A minibinder for a RelE/ParE family toxin

The target is a RelE/ParE family toxin from a type II toxin-antitoxin system of Bacteroidota.

Target sequence: MKREIRLSKRAMQKLDSLLVYLEEEWSTKVKYEFVQKLDKSLKQIQKLPDSFPESEKIRGLRKCVVTKQTTVFYRYSEATIDVVTIFDNRKNPKSLKKETKE

The starting binder has 80 residues and three helices: LEELRREADANVTTAYIYLGFLGPDAEPYERTAKELEAEYDAITNSNLSDEEKRRRYRALIRKLVTFLDILEAAIYKKNQ

A model of the two together, with the target as the first chain:
């Protein structure tokens, strides 16, 4: 049986912002390469959700490093993969106030 | 109701993920994170009506979004 992947509202917002960032600041090619890596990672999580490291501090939370910069944080049950958030360690492309700082 | 609970839960969890990224710099934010988590638990474990729980979850989510924005700004400042 295949677990359903569910993204939290925040995870969806972070993903959308990251894709816009990659296309605008890098290229459509870089965006597609990331999407391919993300898809591969989500399929791996879906098949073997317990194969990725569990957080030391947050019970039940696992993380999957998609790229050097991007990590997916999730929990899972028998029926679902619940993506809590997606974090990119470079910049906050959507809500960052970088223009006000320089 | 369950959708609001999940959103609040995801945001509380995200707050703690962000505190982990801040490391020692998380100290000024730790009390607020604990208070917001306690508010989430109080709503979730209460015998309040579904309507009242929805109202309280919405209010909590607004606080969480503001707090998460503050934490994100701190994370990016640290990583500059």
């Amino acid at each position: 049986m295949k677990r359903e992947i569910r993204l939290s509202k925040r995870a969806m917002q972070k993903l959308d912002s990251l894709l816009v960032y990659l296309e605008e600041e890098w290229s459509t090619k870089v965006k597609y390469e990331f999407v391919q890596k993300l898809d591969k990672s989500l399929k791996q999580i879906q098949k073997l959700p317990d194969s990725f490291p569990e957080s030391e501090k947050i019970r039940g939370l696992r993380k999957c490093v998609v790229t050097k910069q991007t990590t997916v944080f999730y929990r899972y049950s028998e029926a679902t993969i619940d993506v809590v958030t997606i974090f990119d360690n470079r910049k906050n492309p959507k809500s960052l106030k970088k223009e006000t700082k320089e | 109701l369950e959708e609001l609970r999940r959103e609040a839960d995801a945001n509380v969890t995200t707050a703690y993920i962000y505190l982990g990224f801040l490391g020692p710099d998380a100290e000024p934010y730790e009390r607020t994170a604990k208070e917001l988590e306690a508010e989430y638990d109080a709503i979730t474990n209460s015998n309040l009506s579904d309507e009242e729980k929805r109202r309280r979850y919405r209010a909590l989510i607004r606080k969480l979004v503001t707090f998460l924005d503050i934490l994100e700004a701190a994370i990016y400042k640290k990583n500059q």

The site combines a hydrophobic surface, including target Ile58, Leu61, Phe73, Val84 and Phe87, with a basic helix bearing Lys9, Arg10 and Lys14. Binder helix 1 lies across the hydrophobic surface, while helix 3 meets the basic helix and the target loop from Asp88 to Lys91.

All structures are computed, and every outcome comes from comparing predicted interfaces rather than from measurement. Each design is made from, and compared with, the best one so far, called the template. Replacements always refer to the binder.

1. E7D, in helix 1, is expected to leave affinity about the same. Glu7 rests against target Lys9, whereas the shorter aspartate, in a different binding pose, touches target Thr28 and lies near the like-charged Glu23. The new arrangement offers no net advantage, and the starting binder remains the template.

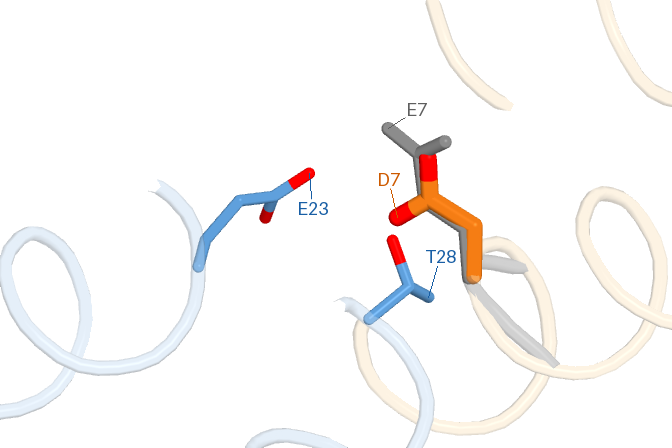
E7D near target Glu23 and Thr28, with the old binder laid onto the new pose, the old side chain gray, the new one orange and target residues blue. Throughout, dashed lines are the polar contacts of just the one model drawn; the discussion ignores those that don't recur across predictions.

2. I17Y, in helix 1, is predicted to destabilize the complex severely. Ile17 sits against target Leu61 and Phe73, and with tyrosine the binder can no longer be placed reliably. A bulky ring with a polar hydroxyl probably fits this hydrophobic patch poorly.

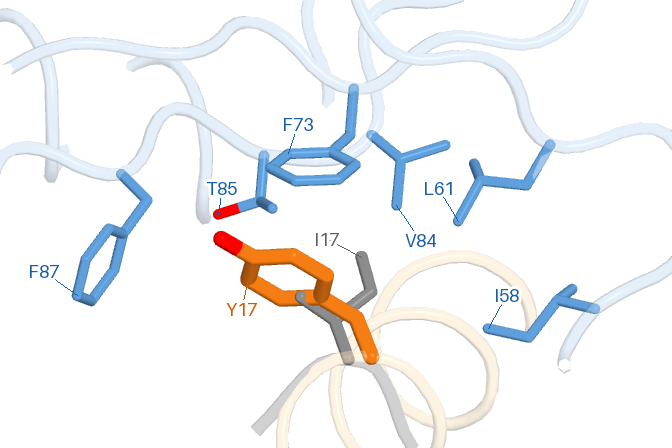
I17Y with target Ile58, Leu61, Phe73, Val84, Thr85 and Phe87.

3. With Q80A, at the C-terminus, the design is expected to be an equally strong binder. Gln80 only grazes target Lys91, and alanine makes no lasting contact. A salt bridge appears between binder Asp69 and target Lys94 without evident benefit, and the template stands.

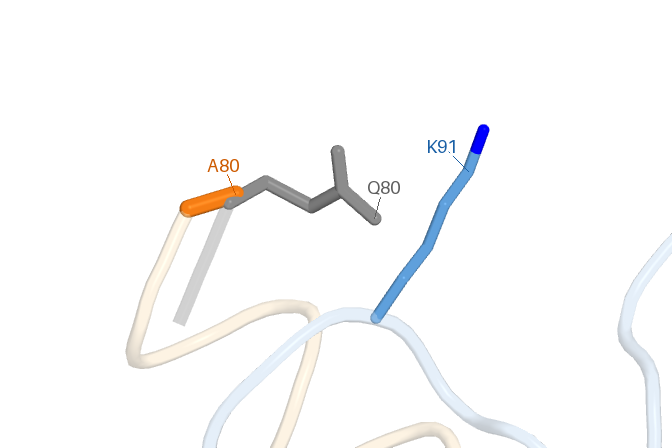
Q80A with target Lys91.

4. A74E, in helix 3, is expected to enhance affinity. Neither alanine nor glutamate holds a contact with the target, so the contacts do not explain the gain. Extra negative charge may suit the basic site from a distance. This design becomes the template.

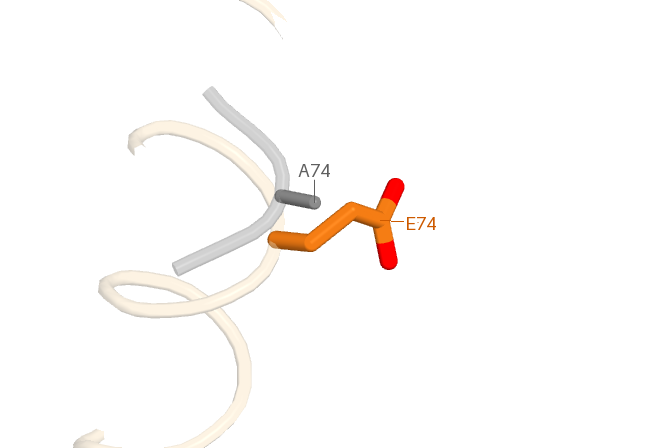
A74E, with no target residue close enough to draw.

5. F21M, in helix 1, is predicted to stabilize the complex. Methionine lies against target Phe73 and Phe87, just as phenylalanine does. With the partners unchanged, a plausible reading is that a flexible side chain settles against these rings more comfortably than another rigid ring. The replacement is carried forward.

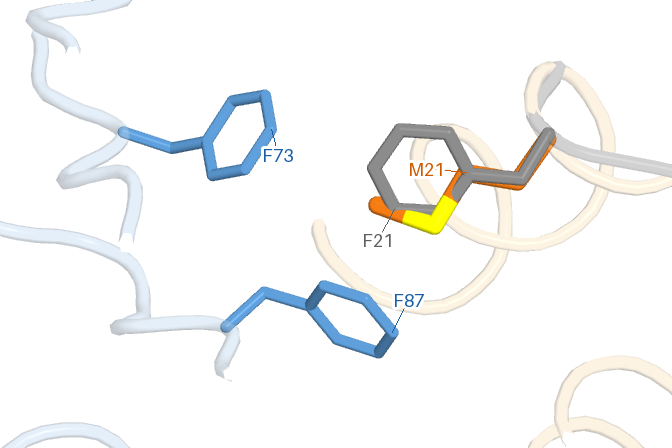
F21M with target Phe73 and Phe87.

6. D41K, in helix 2, leaves the predicted stability of the complex essentially unchanged. Neither side chain engages the target, which may be why the charge reversal matters so little. The template keeps Asp41.

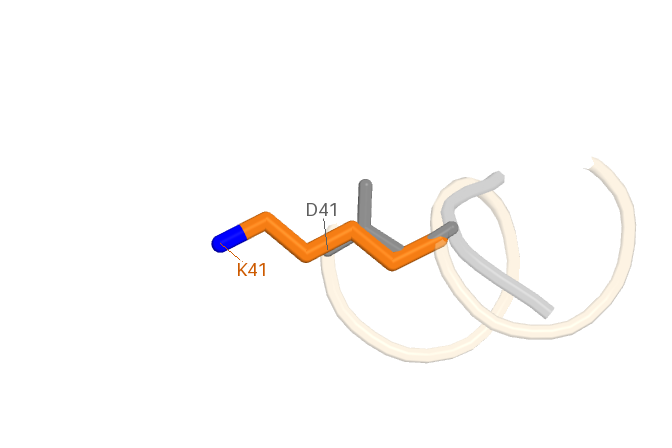
D41K, with no target residue near enough to show.

7. A10R/Y16R/I17T/E72Q, spanning helices 1 and 3, is expected to give a far weaker binder. In the template, Ala10 brushes target Ser8 and Val84, Tyr16 meets target Ile58, Ile17 covers target Leu61 and Phe73, and Glu72 forms salt bridges with target Arg10 and Lys14. The new design has no dependable placement. Losing hydrophobic surface while gaining positive charge opposite a basic site is a likely cause, though no single replacement can be blamed.

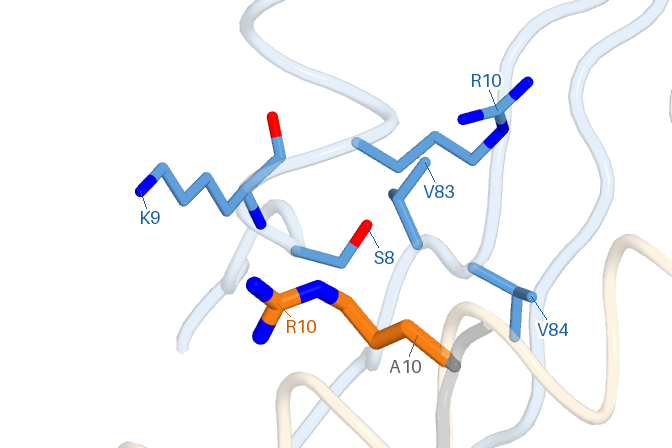
A10R, with the variant laid onto the earlier design's pose, beside target Ser8, Lys9, Arg10, Val83 and Val84.

8. E27R, in helix 2, is expected to have no appreciable effect on affinity. The position makes no persistent contact with the target with either charge, and the replacement is not kept.

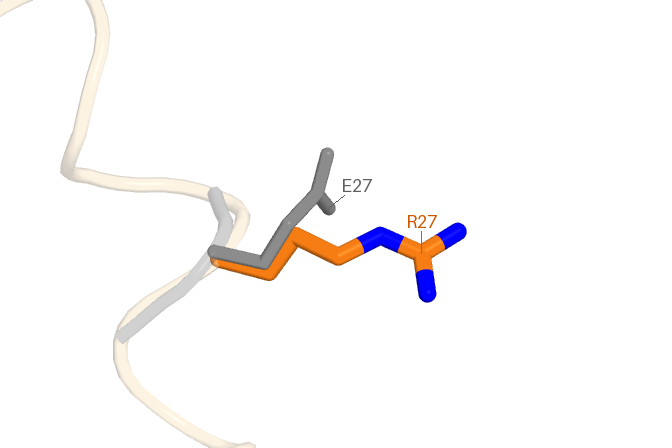
E27R, with no target residue within drawing range.

9. R6W/E7T/A10F/T14L, all in helix 1, is predicted to destabilize the complex greatly. In the template, binder Arg6 lies near the target's own Arg6, Glu7 forms a salt bridge with target Lys9, Ala10 skims target Ser8 and Val84, and Thr14 contacts target Arg10 and Thr85. Afterwards the binding mode is uncertain. Larger side chains at 10 and 14 may hold the helix off the target, but that cannot be separated from the other changes.

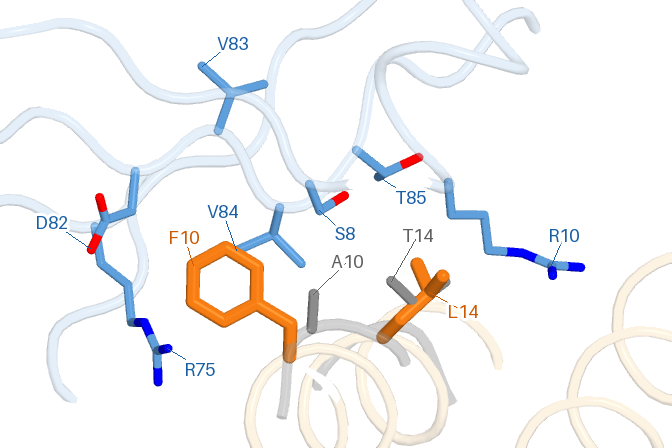
A10F and T14L with target Ser8, Arg10, Arg75, Asp82, Val83, Val84 and Thr85.

10. The design carrying N11D/Y16F/D41K/R56K is expected to be a stronger binder. In helix 1, Asn11 hardly reaches target Arg10, whereas Asp11 lies against it and forms a salt bridge, while binder Tyr18 loses its hydrogen bond to that arginine. Phe16 keeps the tyrosine's contact with target Ile58. Positions 41 and 56, in helices 2 and 3, stay out of the interface. The salt bridge is an attractive explanation, but only D41K has been tried alone, with no clear effect. All four replacements enter the template.

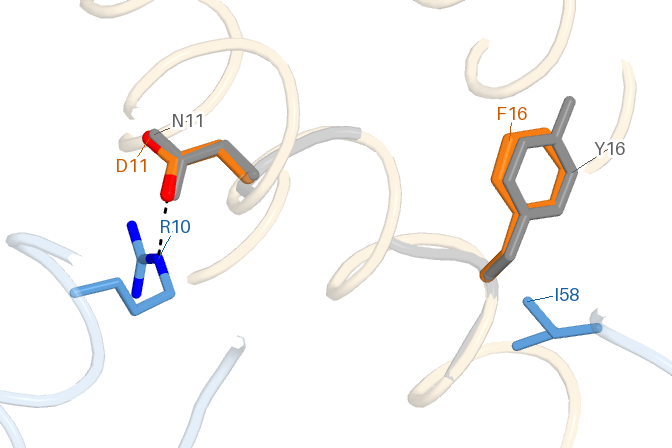
Y16F and N11D with target Ile58 and Arg10.

11. I17A is expected to reduce affinity sharply. Ile17 now spans target Ile58, Leu61 and Phe73, while alanine reaches only Phe73, presumably leaving the patch underfilled. Binder Tyr76 also loses its contact with target Phe87 and its hydrogen bond to the backbone of Asp88. New contacts from binder Thr13 to target Leu61, and binder Glu30 to target Lys57, do not compensate.

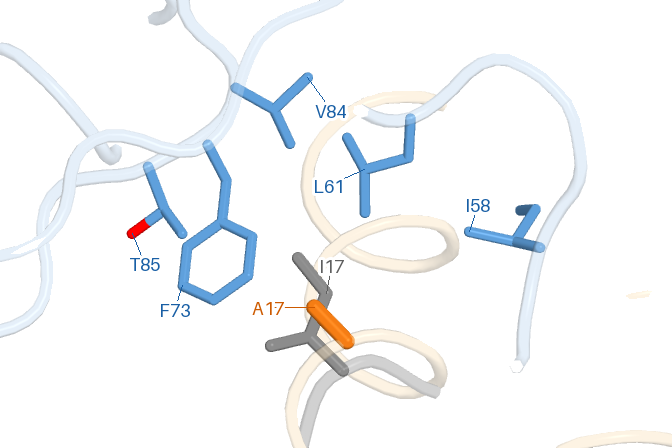
I17A with target Ile58, Leu61, Phe73, Val84 and Thr85.

12. K34R, in helix 2, is predicted neither to stabilize nor to destabilize the complex. It preserves the charge at a position with no regular target partner, and the template is unchanged.

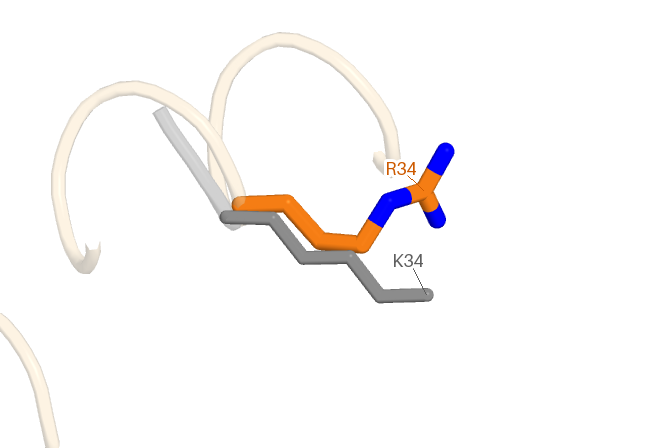
K34R, with no target residue close enough to appear.

13. With D69R, in helix 3, expected affinity stays much the same. Neither residue keeps a contact with the target, consistent with the Asp69 salt bridge in design 3 being incidental. Aspartate stays in the template.

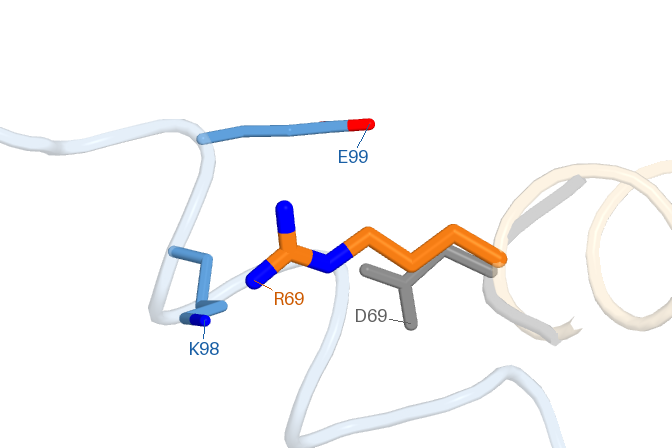
D69R with target Lys98 and Glu99.

14. E7Q/D11F/I17M/E72P is expected to reduce affinity drastically. Binder Glu7, Asp11 and Glu72 pair with target Lys9, Arg10 and Lys14 respectively, and this design removes those charges while reshaping the hydrophobic side chain at 17. No convincing pose remains. Proline may also disrupt helix 3, but the share of each replacement is unknown.

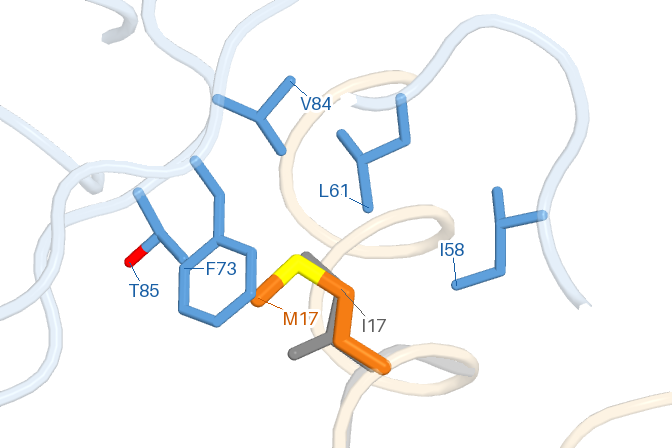
I17M, with the variant laid onto the earlier design's pose, among target Ile58, Leu61, Phe73, Val84 and Thr85.

15. L19A, in helix 1, is predicted to destabilize the complex. Neither residue has a sustained contact with the target, and a salt bridge is even gained between binder Glu30 and target Lys57, so the contacts do not account for the loss. Leucine may help support the binder's own fold.

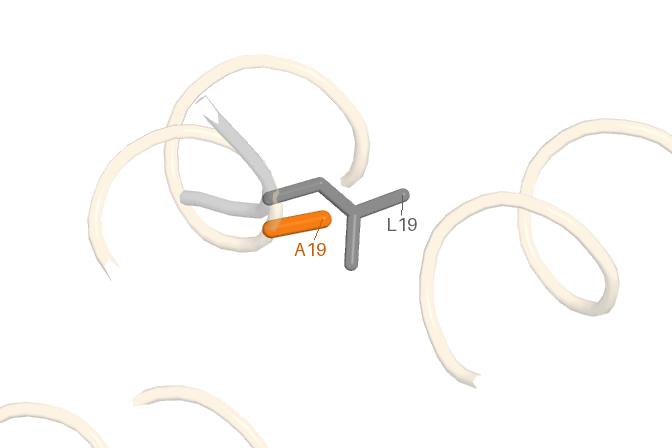
L19A, with no target residue near enough to draw.

16. E72N, in helix 3, is expected to make a much weaker binder. The salt bridge from Glu72 to target Lys14 gives way to glancing contacts with Lys14 and Phe87, and binder Tyr76 loses its contact with that phenylalanine. Binder Tyr18 gains a hydrogen bond to target Lys14, and binder Thr13 a contact with target Leu61, without making up the difference. The position appears to need glutamate's charge, its reach, or both.

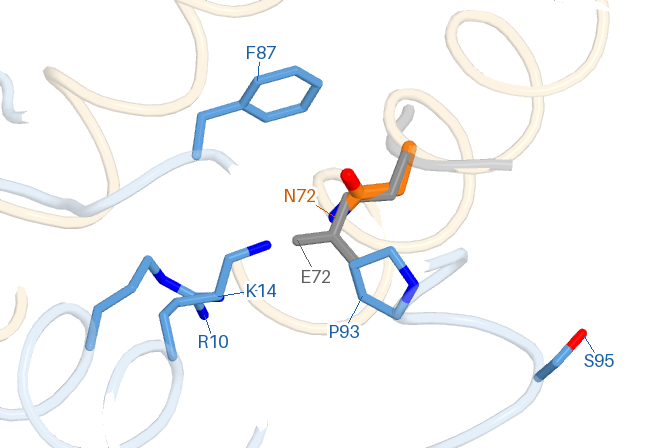
E72N with target Arg10, Lys14, Phe87, Pro93 and Ser95.

17. L68I, in helix 3, gives a complex of similar predicted stability. Both isomers lean against target Arg10. Contacts from binder Thr14 to target Thr85 and from binder Tyr76 to target Asn89 drop out at little apparent cost. The template retains leucine.

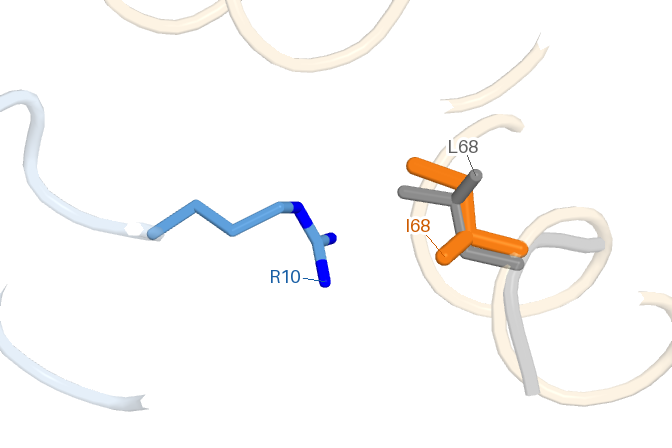
L68I with target Arg10.

18. T13A, in helix 1, is expected to reduce affinity. Thr13 hydrogen-bonds to target Arg75 and sits against Val84, whereas alanine only brushes these residues and target Ile58. Threonine probably suits this spot because it offers a hydroxyl to the arginine and a methyl group to the hydrophobic surface.

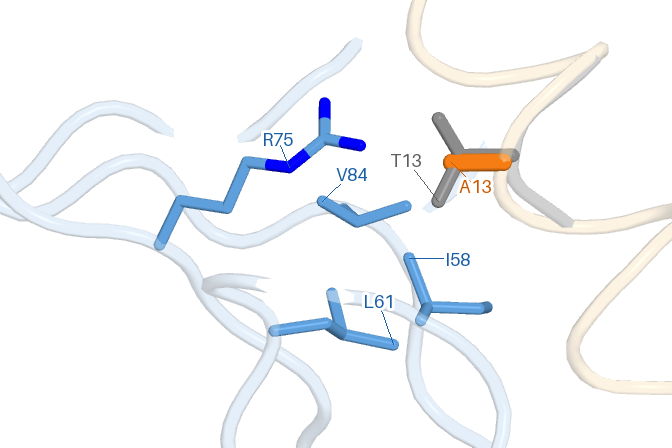
T13A with target Ile58, Leu61, Arg75 and Val84.

The best overall is design 10, which carries N11D/Y16F/F21M/D41K/R56K/A74E relative to the start. It is expected to be a far stronger binder than the starting sequence, and its interface is predicted with confidence.

Final sequence: LEELRREADADVTTAFIYLGMLGPDAEPYERTAKELEAEYKAITNSNLSDEEKRRKYRALIRKLVTFLDILEAEIYKKNQ

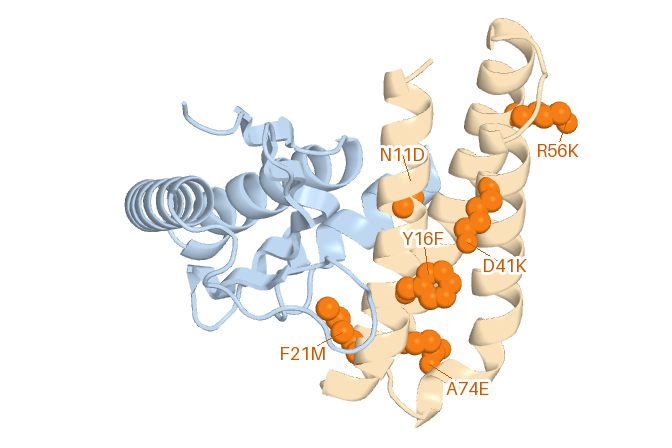
The whole final complex, with the target pale blue, the binder pale orange and the side chains that differ from the start as orange spheres.

Against this target, the predictions favor a closely fitted hydrophobic face on binder helix 1. Position 17 wants a medium-sized aliphatic side chain against target Ile58, Leu61 and Phe73, with isoleucine far ahead of both alanine and tyrosine. Methionine is preferred to phenylalanine at 21, beside target Phe73 and Phe87, and threonine to alanine at 13, beside target Arg75. Aromatic residues at binder positions 16, 18 and 76 extend the modelled interface, though none is varied alone.

The predictions also favor acidic residues facing the target's basic helix. The clearest case is binder Glu72 opposite target Lys14, with less direct support for binder Asp11 and Glu7 opposite target Arg10 and Lys9. Away from the contacts, binder Glu74 and Leu19 are both favored over alanine, while single replacements at 27, 34, 41, 69 and 80 matter little. The changes to avoid are shrinking Ile17 or swapping it for a bulky polar ring, exchanging Glu72 for a short neutral residue, and trimming Thr13 or Leu19. Large side chains at 10 and 14 also look risky, although that evidence comes only from combined replacements.